Researcher: A helix-borne tryptophan marks this site on a bacterial DUF1826 domain-containing protein, the target of a 90-residue minibinder.

The target is: MSILHTHDLEGLQEFTTTQDQLALVERDPLKGAEEFFSKLMETPFSVIGQAFKESSLEDIKYILEDDIPTELQKDTFYASWIADIANLCETFCDILGNKSVGIQLGTKRGCRRYHVDNVPMRLLVTYAGKGTEWIHDDVADRQAFENGKPNESILKDPCAVQFISVWDVAIFRGGNKGLLHRTPNSALNGQSILLRLDHENYWEDTLTQSTTVYI

The starting binder is: MLILLQMLFQAIKKIKNGELTAENDDMKVHARRDGNNYYIEIYKDGEKFEFEIIESENSVEVKYGGKTKIFRTMLQALFFIHNLLKDFLQ

This is the structural model for those sequences.
């Protein structure tokens, strides 16, 4: 089990050639981030979409324009935020060898239980609030996890819990050897903003799984 | 919520020239296809929403309420419809 630490987004490409479970880039928030997101989080939002490498800036603008209050879109920070998201989409396209990525962004969060992802890789950035909680394999009872036990039975050492810091870029490897992670309680109920990127076929795969459709 | 998006995606993927209805307990999607033109009606809680989708070689056009938006793929167009309506449908 290992963590790949890189100094910049370009270094994340190495993740494709190693057996590391998590890749991290530590980043300071852009100037003005805290004030901007405190205003944005006053109103819950959640968007989904697809962003192409060749048109990522335009795609992200389209995905968000109807959900972000007009006055916040006029803030100069908004353009910087859109550019950061677009850059991350382009970066993840390069890492995956994909032309596009599936995107989820907003105040809604995912699973509170420790889990591994069912995709090969997933990119996460917490722009505001508490970041994704994760634990090393050394402090995880994988047998308890595989048997569906509660979080407190899975976590061997409560003091060893780790969190992805705000604005850090995290790529989690999925599958049977994936690193256990979850949404911490303090990130729920609109108390955080999470960007999640998935491979280009993620949405099509998800949307074909099950539904009640009568023809 | 992804239910509307799933219904739209399934309907668009399965429809041939003619008509198709996809429904569950809460809403109905009626689609008509004529070549590369799709005419979509979404019914929920007594409300009806209408969209026209025109598929071309390299783009997909969505017409709604006298407005037009252009996308690279059908999936992006369906995301747009989903994101647009989620506030009206909760």
């Amino acid at each position: 089990m290992s963590i790949l630490h890189t100094h910049d987004l370009e270094g994340l490409q190495e993740f494709t050639t190693t057996q590391d479970q998590l890749a991290l880039v530590e980043r300071d928030p852009l100037k003005g981030a805290e004030e901007f997101f405190s205003k944005l989080m006053e109103t819950p939002f959640s968007v989904i979409g697809q962003a192409f490498k060749e048109s990522s800036l335009e795609d992200i603008k389209y995905i968000l324009e109807d959900d972000i209050p007009t006055e916040l879109q006029k803030d100069t920070f908004y353009a910087s935020w859109i550019a950061d998201i677009a850059n991350l989409c382009e970066t993840f396209c390069d890492i995956l060898g994909n032309k596009s990525v599936g995107i989820q962004l907003g105040t809604k969060r995912g699973c509170r239980r420790y889990h591994v992802d069912n995709v090969p890789m997933r990119l996460l950035v917490t722009y505001a609030g508490k970041g994704t909680e994760w634990i090393h394999d050394d402090v995880a009872d994988r047998q308890a996890f595989e048997n569906g036990k509660p979080n407190e039975s899975i976590l061997k050492d409560p003091c060893a819990v780790q969190f992805i810091s705000v604005w850090d870029v995290a790529i989690f490897r999925g599958g049977n050897k994936g690193l256990l992670h979850r949404t911490p309680n303090s990130a729920l109920n609109g108390q955080s903003i999470l960007l999640r990127l998935d491979h280009e076929n993620y949405w099509e795969d998800t949307l074909t799984q099950s539904t009640t459709v009568y023809i | 919520m992804l239910i509307l998006l799933q219904m739209l995606f399934q309907a668009i993927k399965k429809i041939k020239n003619g008509e198709l209805t996809a429904e569950n307990d809460d809403m109905k999607v009626h689609a008509r296809r004529d070549g590369n033109n799709y005419y979509i009606e979404i019914y929920k809680d007594g409300e009806k929403f209408e969209f026209e989708i025109i598929e071309s070689e390299n783009s997909v056009e969505v017409k709604y309420g006298g407005k037009t938006k252009i996308f690279r793929t059908m999936l992006q167009a369906l995301f747009f419809i989903h994101n647009l309506l989620k506030d009206f449908l909760q």

Modeller: All structures and changes in binding here are predictions, not measurements.

Researcher: The first trial is R72M+H82E. The binder's loop residue R72 touches target F52 and forms a salt bridge with E54, while H82, on its helix 2, rests against target I48. Is the variant predicted to outperform the parent at binding?

Modeller: No, it underperforms badly, with no reliable pose. Losing the salt bridge and placing a charge beside hydrophobic I48 could both contribute.

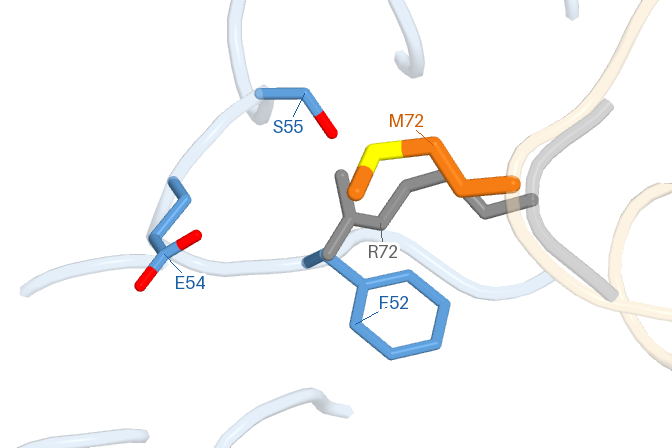
R72M laid onto the parent's pose near target F52, E54 and S55, with the old side chain gray, the new orange and the target blue. Only one of the repeated predictions is pictured each time, with dashes for its possible hydrogen bonds; the discussion ignores those that don't recur across predictions.

Researcher: Binder F9, on helix 1, contacts target E204, L207 and T208; L75, on helix 2, grazes target Q50, W203 and L207. Is F9E+L75Q tolerated without loss of predicted affinity?

Modeller: No, modelled affinity is lost. E9 keeps only L207, Q75 makes little contact, and binder Q10 loses its hydrogen bond to L207's backbone. Polar groups probably cover this patch poorly.

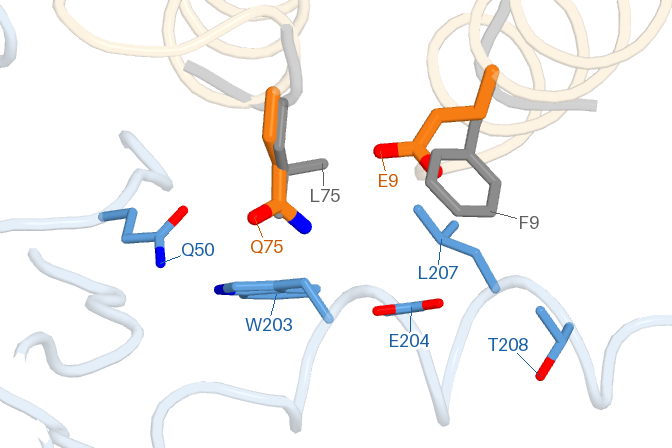
F9E+L75Q with target Q50, W203, E204, L207 and T208.

Researcher: Binder K69, on strand 6, pairs with target E65; F79, on helix 2, lies across target I48, G49, Q50 and W203. What does K69R+F79R do to computed affinity?

Modeller: It reduces it sharply, and no dependable pose emerges. K69R preserves charge, so I suspect the arginine in F79's largely nonpolar seat, though neither replacement appears alone.

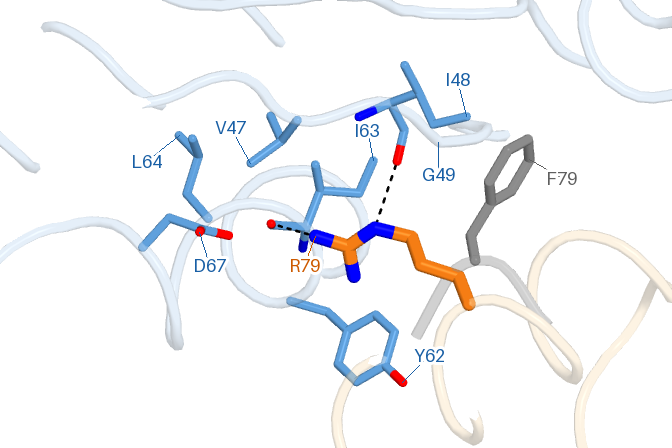
F79R with target V47, I48, G49, Y62, I63 and D67.

Researcher: Binder E52, on strand 4, has no lasting target contact, and loop residue T73 touches target F52. Is E52D+T73S expected to outperform the parent?

Modeller: Yes, and it becomes the parent. S73 keeps F52 and hydrogen-bonds to target Q50. Binder R72 reaches target S55, while binder Q76 and K86 hydrogen-bond to target D59 and the S46 backbone, respectively. The smaller serine may let the loop settle, although D52 could contribute.

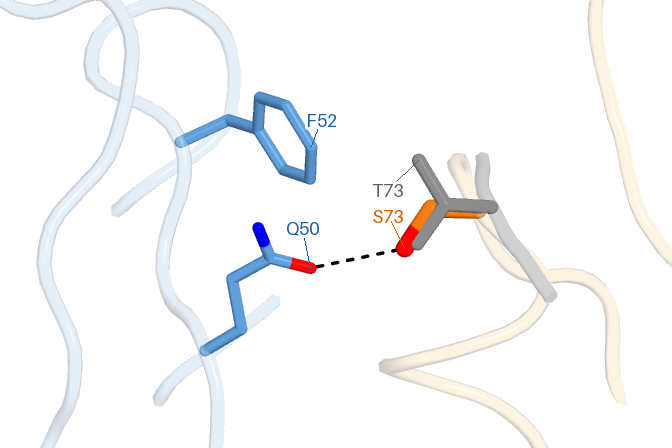
T73S with target Q50 and F52.

Researcher: Binder Q6, on helix 1, hydrogen-bonds to target S210, and H82 still meets I48. Is Q6I+H82W tolerated?

Modeller: No, predicted affinity falls. I6 touches S210 without the hydrogen bond, and W82 gains no new partner. Either the missing bond or the extra bulk could be responsible.

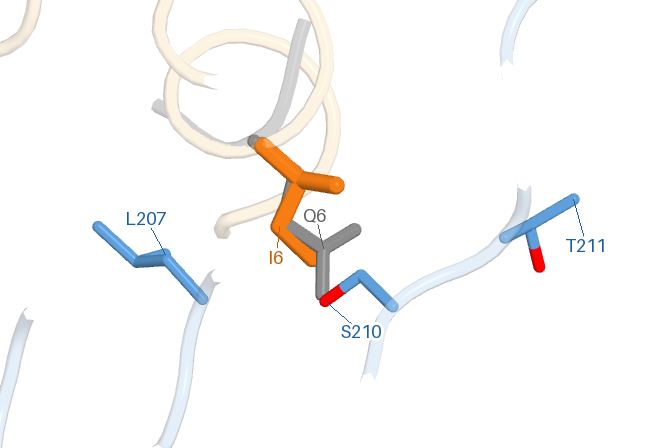
Q6I with target L207, S210 and T211.

Researcher: Binder L75 now skims target Q50, W203, E204 and L207, with H82 on I48. What does L75D+H82W do?

Modeller: It greatly reduces predicted affinity, leaving the pose uncertain. Aspartate near E204 may suffer repulsion and loss of hydration, and W82 remains suspect.

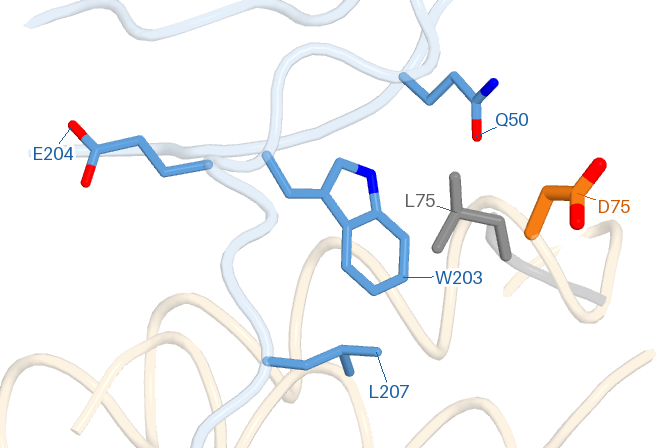
L75D with target Q50, W203, E204 and L207.

Researcher: On binder helix 1, L5 touches target L207, and F9 touches E204 and L207. Does L5F+F9Y outperform the parent in modelled binding?

Modeller: No, it underperforms. Both larger residues keep the same partners, so the contacts don't explain the loss.

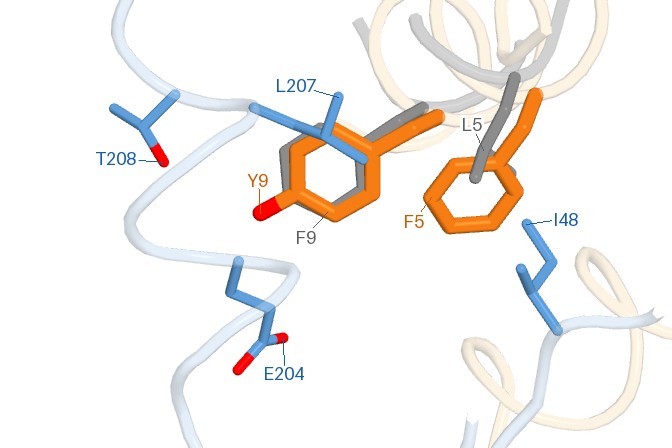
L5F+F9Y with target I48, E204, L207 and T208.

Researcher: Binder Q10, on helix 1, hydrogen-bonds to target L207's backbone and touches T212, while L75 only brushes the W203 patch. Is Q10H+L75Y tolerated?

Modeller: No, much predicted affinity is lost. H10 keeps the bond and shifts to target V213. Y75 presses against target Q50 and E204, hydrogen-bonding to the latter, while binder K86 loses its S46 bond. The ring may displace helix 2 despite adding contacts.

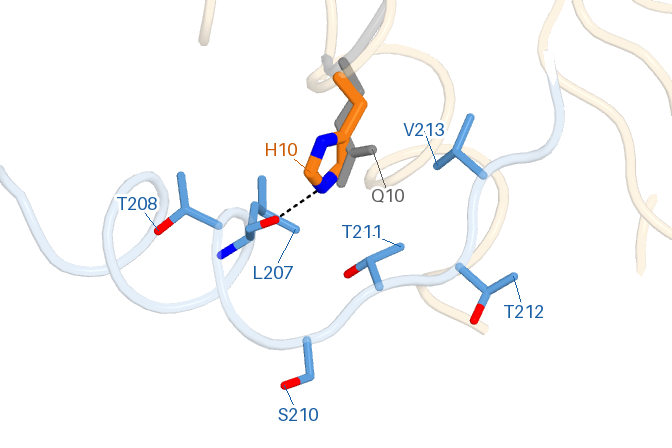
Q10H with target L207, T212, V213 and neighbours.

Researcher: Binder I70, on strand 6, grazes target Y62, and L89, on helix 2, has no stable target partner. What does I70T+L89V do to predicted affinity?

Modeller: It leaves it about the same, and the parent stays. Neither new residue engages the target steadily, suggesting these positions are peripheral.

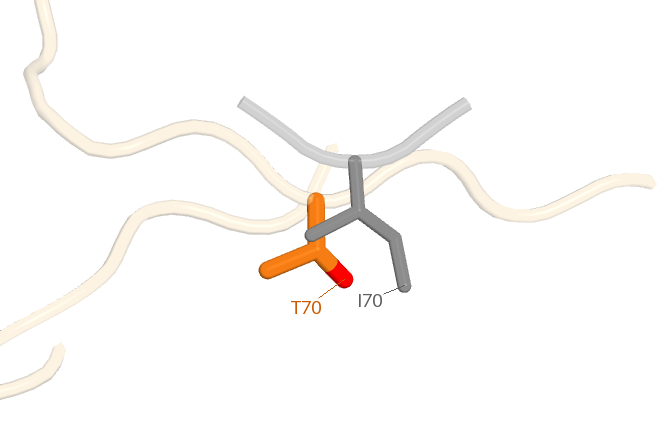
I70T, with no target residue close enough to draw.

Researcher: Binder Q6 bonds to target S210, and F80, on helix 2, scarcely reaches target D66. Is Q6I+F80K predicted to outperform the parent?

Modeller: Yes, and both replacements carry forward. K80 forms a salt bridge with D66 and hydrogen-bonds to target Y62's backbone. I6 lies against target L207 and S210, and binder Q10 gains a bond to S210's backbone. Since Q6I lost alongside H82W, lysine's fit to this acidic helix is a plausible reason, though it isn't isolated.

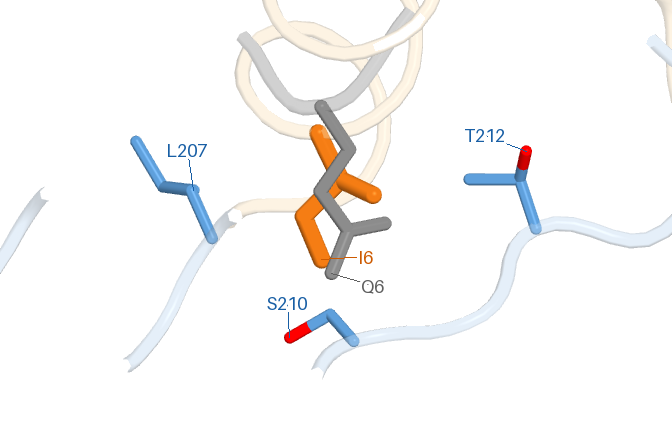
Q6I with target L207, S210 and T212.

Researcher: On binder helix 2, L75 lightly touches target Q50, W203 and L207, and D87 has no steady contact. Is L75D+D87N tolerated?

Modeller: No, computed affinity drops. N87 hydrogen-bonds to target D67, and binder Y64 and K67 engage D66. But D75 only grazes Q50, binder F9 loses E204 and T208, and Q10 loses its L207 bond. Disturbing helix 1 apparently outweighs the polar gains.

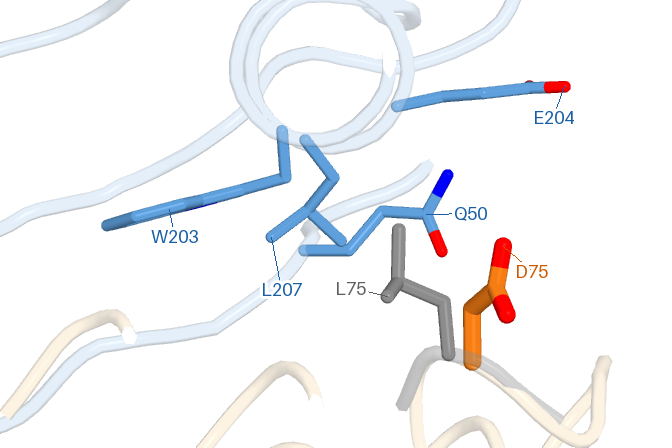
L75D with target Q50, W203, E204 and L207.

Researcher: Binder K14, on helix 1, brushes target I215; A22, on strand 1, brushes Y214 and I215. What does K14M+A22G do?

Modeller: It reduces predicted affinity. Neither new residue holds the target. Binder L5 and Q76 gain contacts, but F9, K69 and S73 lose target E204, E65 and F52, respectively. Glycine may loosen the strand and shift the binder.

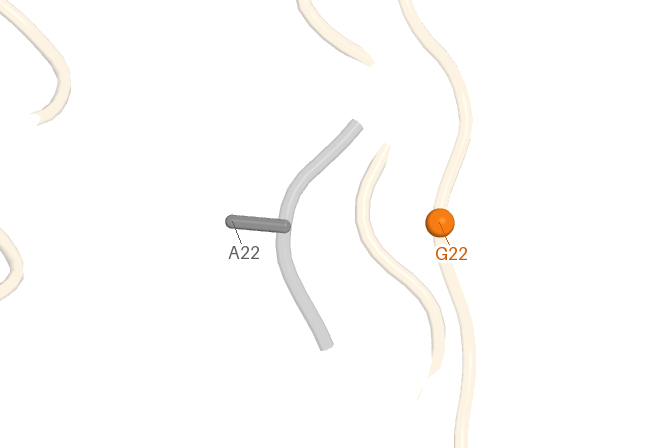
A22G, with the old binder laid onto the new pose and no target residue close enough to draw.

Researcher: Binder L5 rests on target L207, and L75 skims Q50, W203 and L207. Does L5Q+L75F outperform the parent in computed binding?

Modeller: No, it falls far short. F75 sits against target G49, Q50, W203 and L207, but Q5 lets go, and binder L2, K69 and Q76 lose contacts with W203, E65 and Q50. Lost hydrophobic cover, crowding by the ring, or both could explain it.

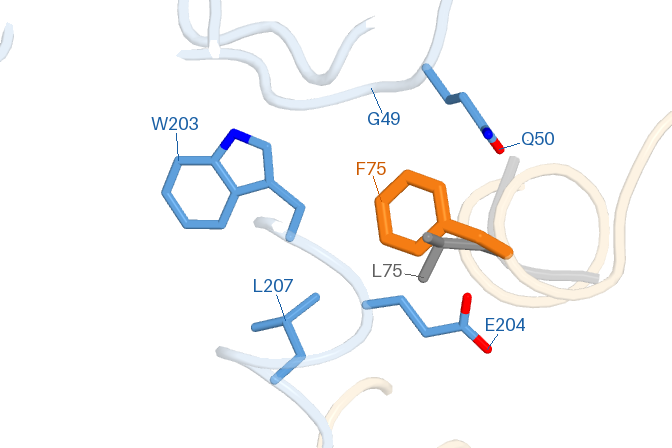
L75F with target G49, Q50, W203, E204 and L207.

Researcher: The binder's terminal M1 grazes target K108, and I6 touches L207 and S210. Is M1G+I6L tolerated?

Modeller: Yes, predicted affinity even improves, making this the parent. G1 still grazes K108. L6 keeps both partners and adds target Y214, which binder I3 and M7 also reach. Binder Q10 trades its L207 and S210 backbone bonds for T212, and F9 loses T208. Leucine suits helices better than isoleucine and may help gather the target's tail, though M1G could share the credit.

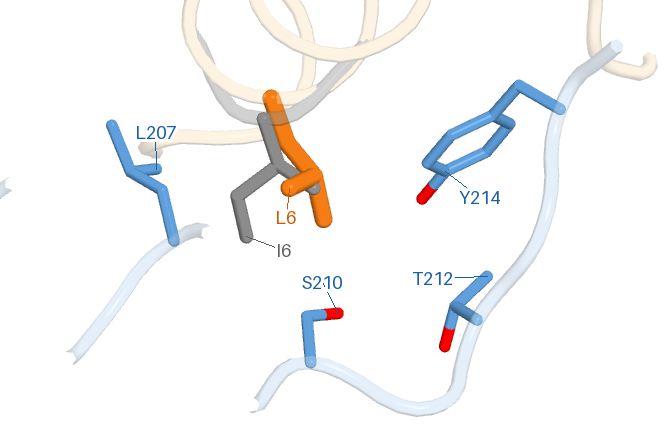
I6L with target L207, S210, T212 and Y214.

Researcher: Here too, binder L75 skims the W203 patch and H82 meets target I48. What does L75D+H82W do to this parent?

Modeller: It reduces predicted affinity severely. D75 only brushes Q50, and W82 stays on I48. Contacts form at target Y62 and D66, but binder L5 loses L207, and L6 loses S210 and Y214. The charge may push the binder off this patch.

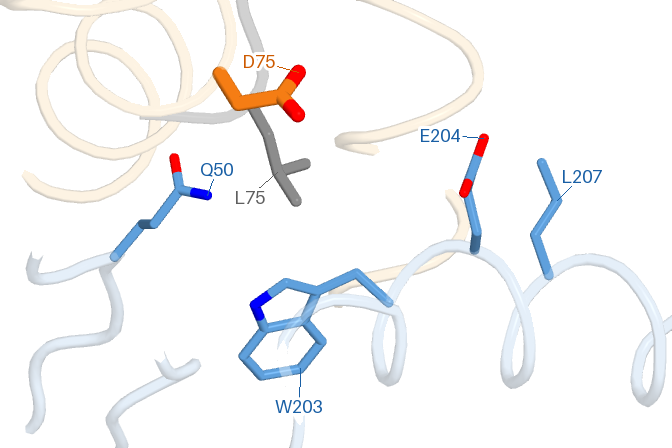
L75D with target Q50, W203, E204 and L207.

Researcher: Which design is best overall?

Modeller: M1G+Q6L+E52D+T73S+F80K, predicted to bind far better than the start, with a confidently modelled interface: GLILLLMLFQAIKKIKNGELTAENDDMKVHARRDGNNYYIEIYKDGEKFEFDIIESENSVEVKYGGKTKIFRSMLQALFKIHNLLKDFLQ

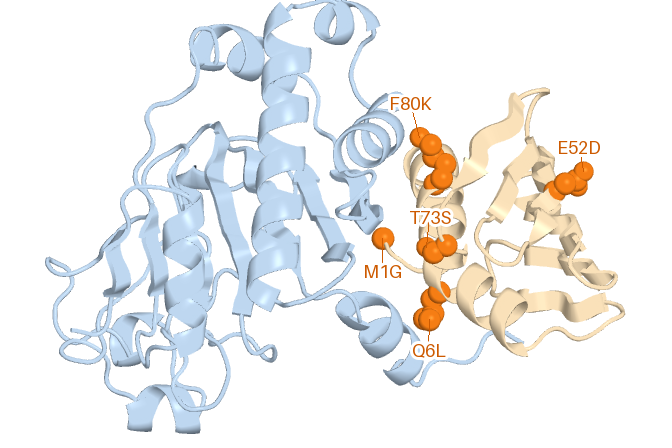
The final complex, with the target pale blue, the binder pale orange and side chains changed from the start as orange spheres.

Researcher: What does this target want from a binder?

Modeller: The predictions favor hydrophobic cover: binder L2, L5 and F9 around target W203 and L207, F79 across I48 to Q50, and I3, L6 and M7 against Y214. They favor small, polar S73 beside target Q50, with binder Q10, Q76 and N83 hydrogen-bonding to target backbone. Positive binder residues K69, R72, K80 and K86 match target E65, E54, D66 and D67.

Because replacements came in pairs, individual blame is uncertain. Still, the predictions favor keeping binder L75 over polar, acidic or aromatic alternatives, despite its light contact, and avoiding charge at 9 or 79, glutamine at 5, larger residues at 5 and 9 together, and glutamate or tryptophan at 82.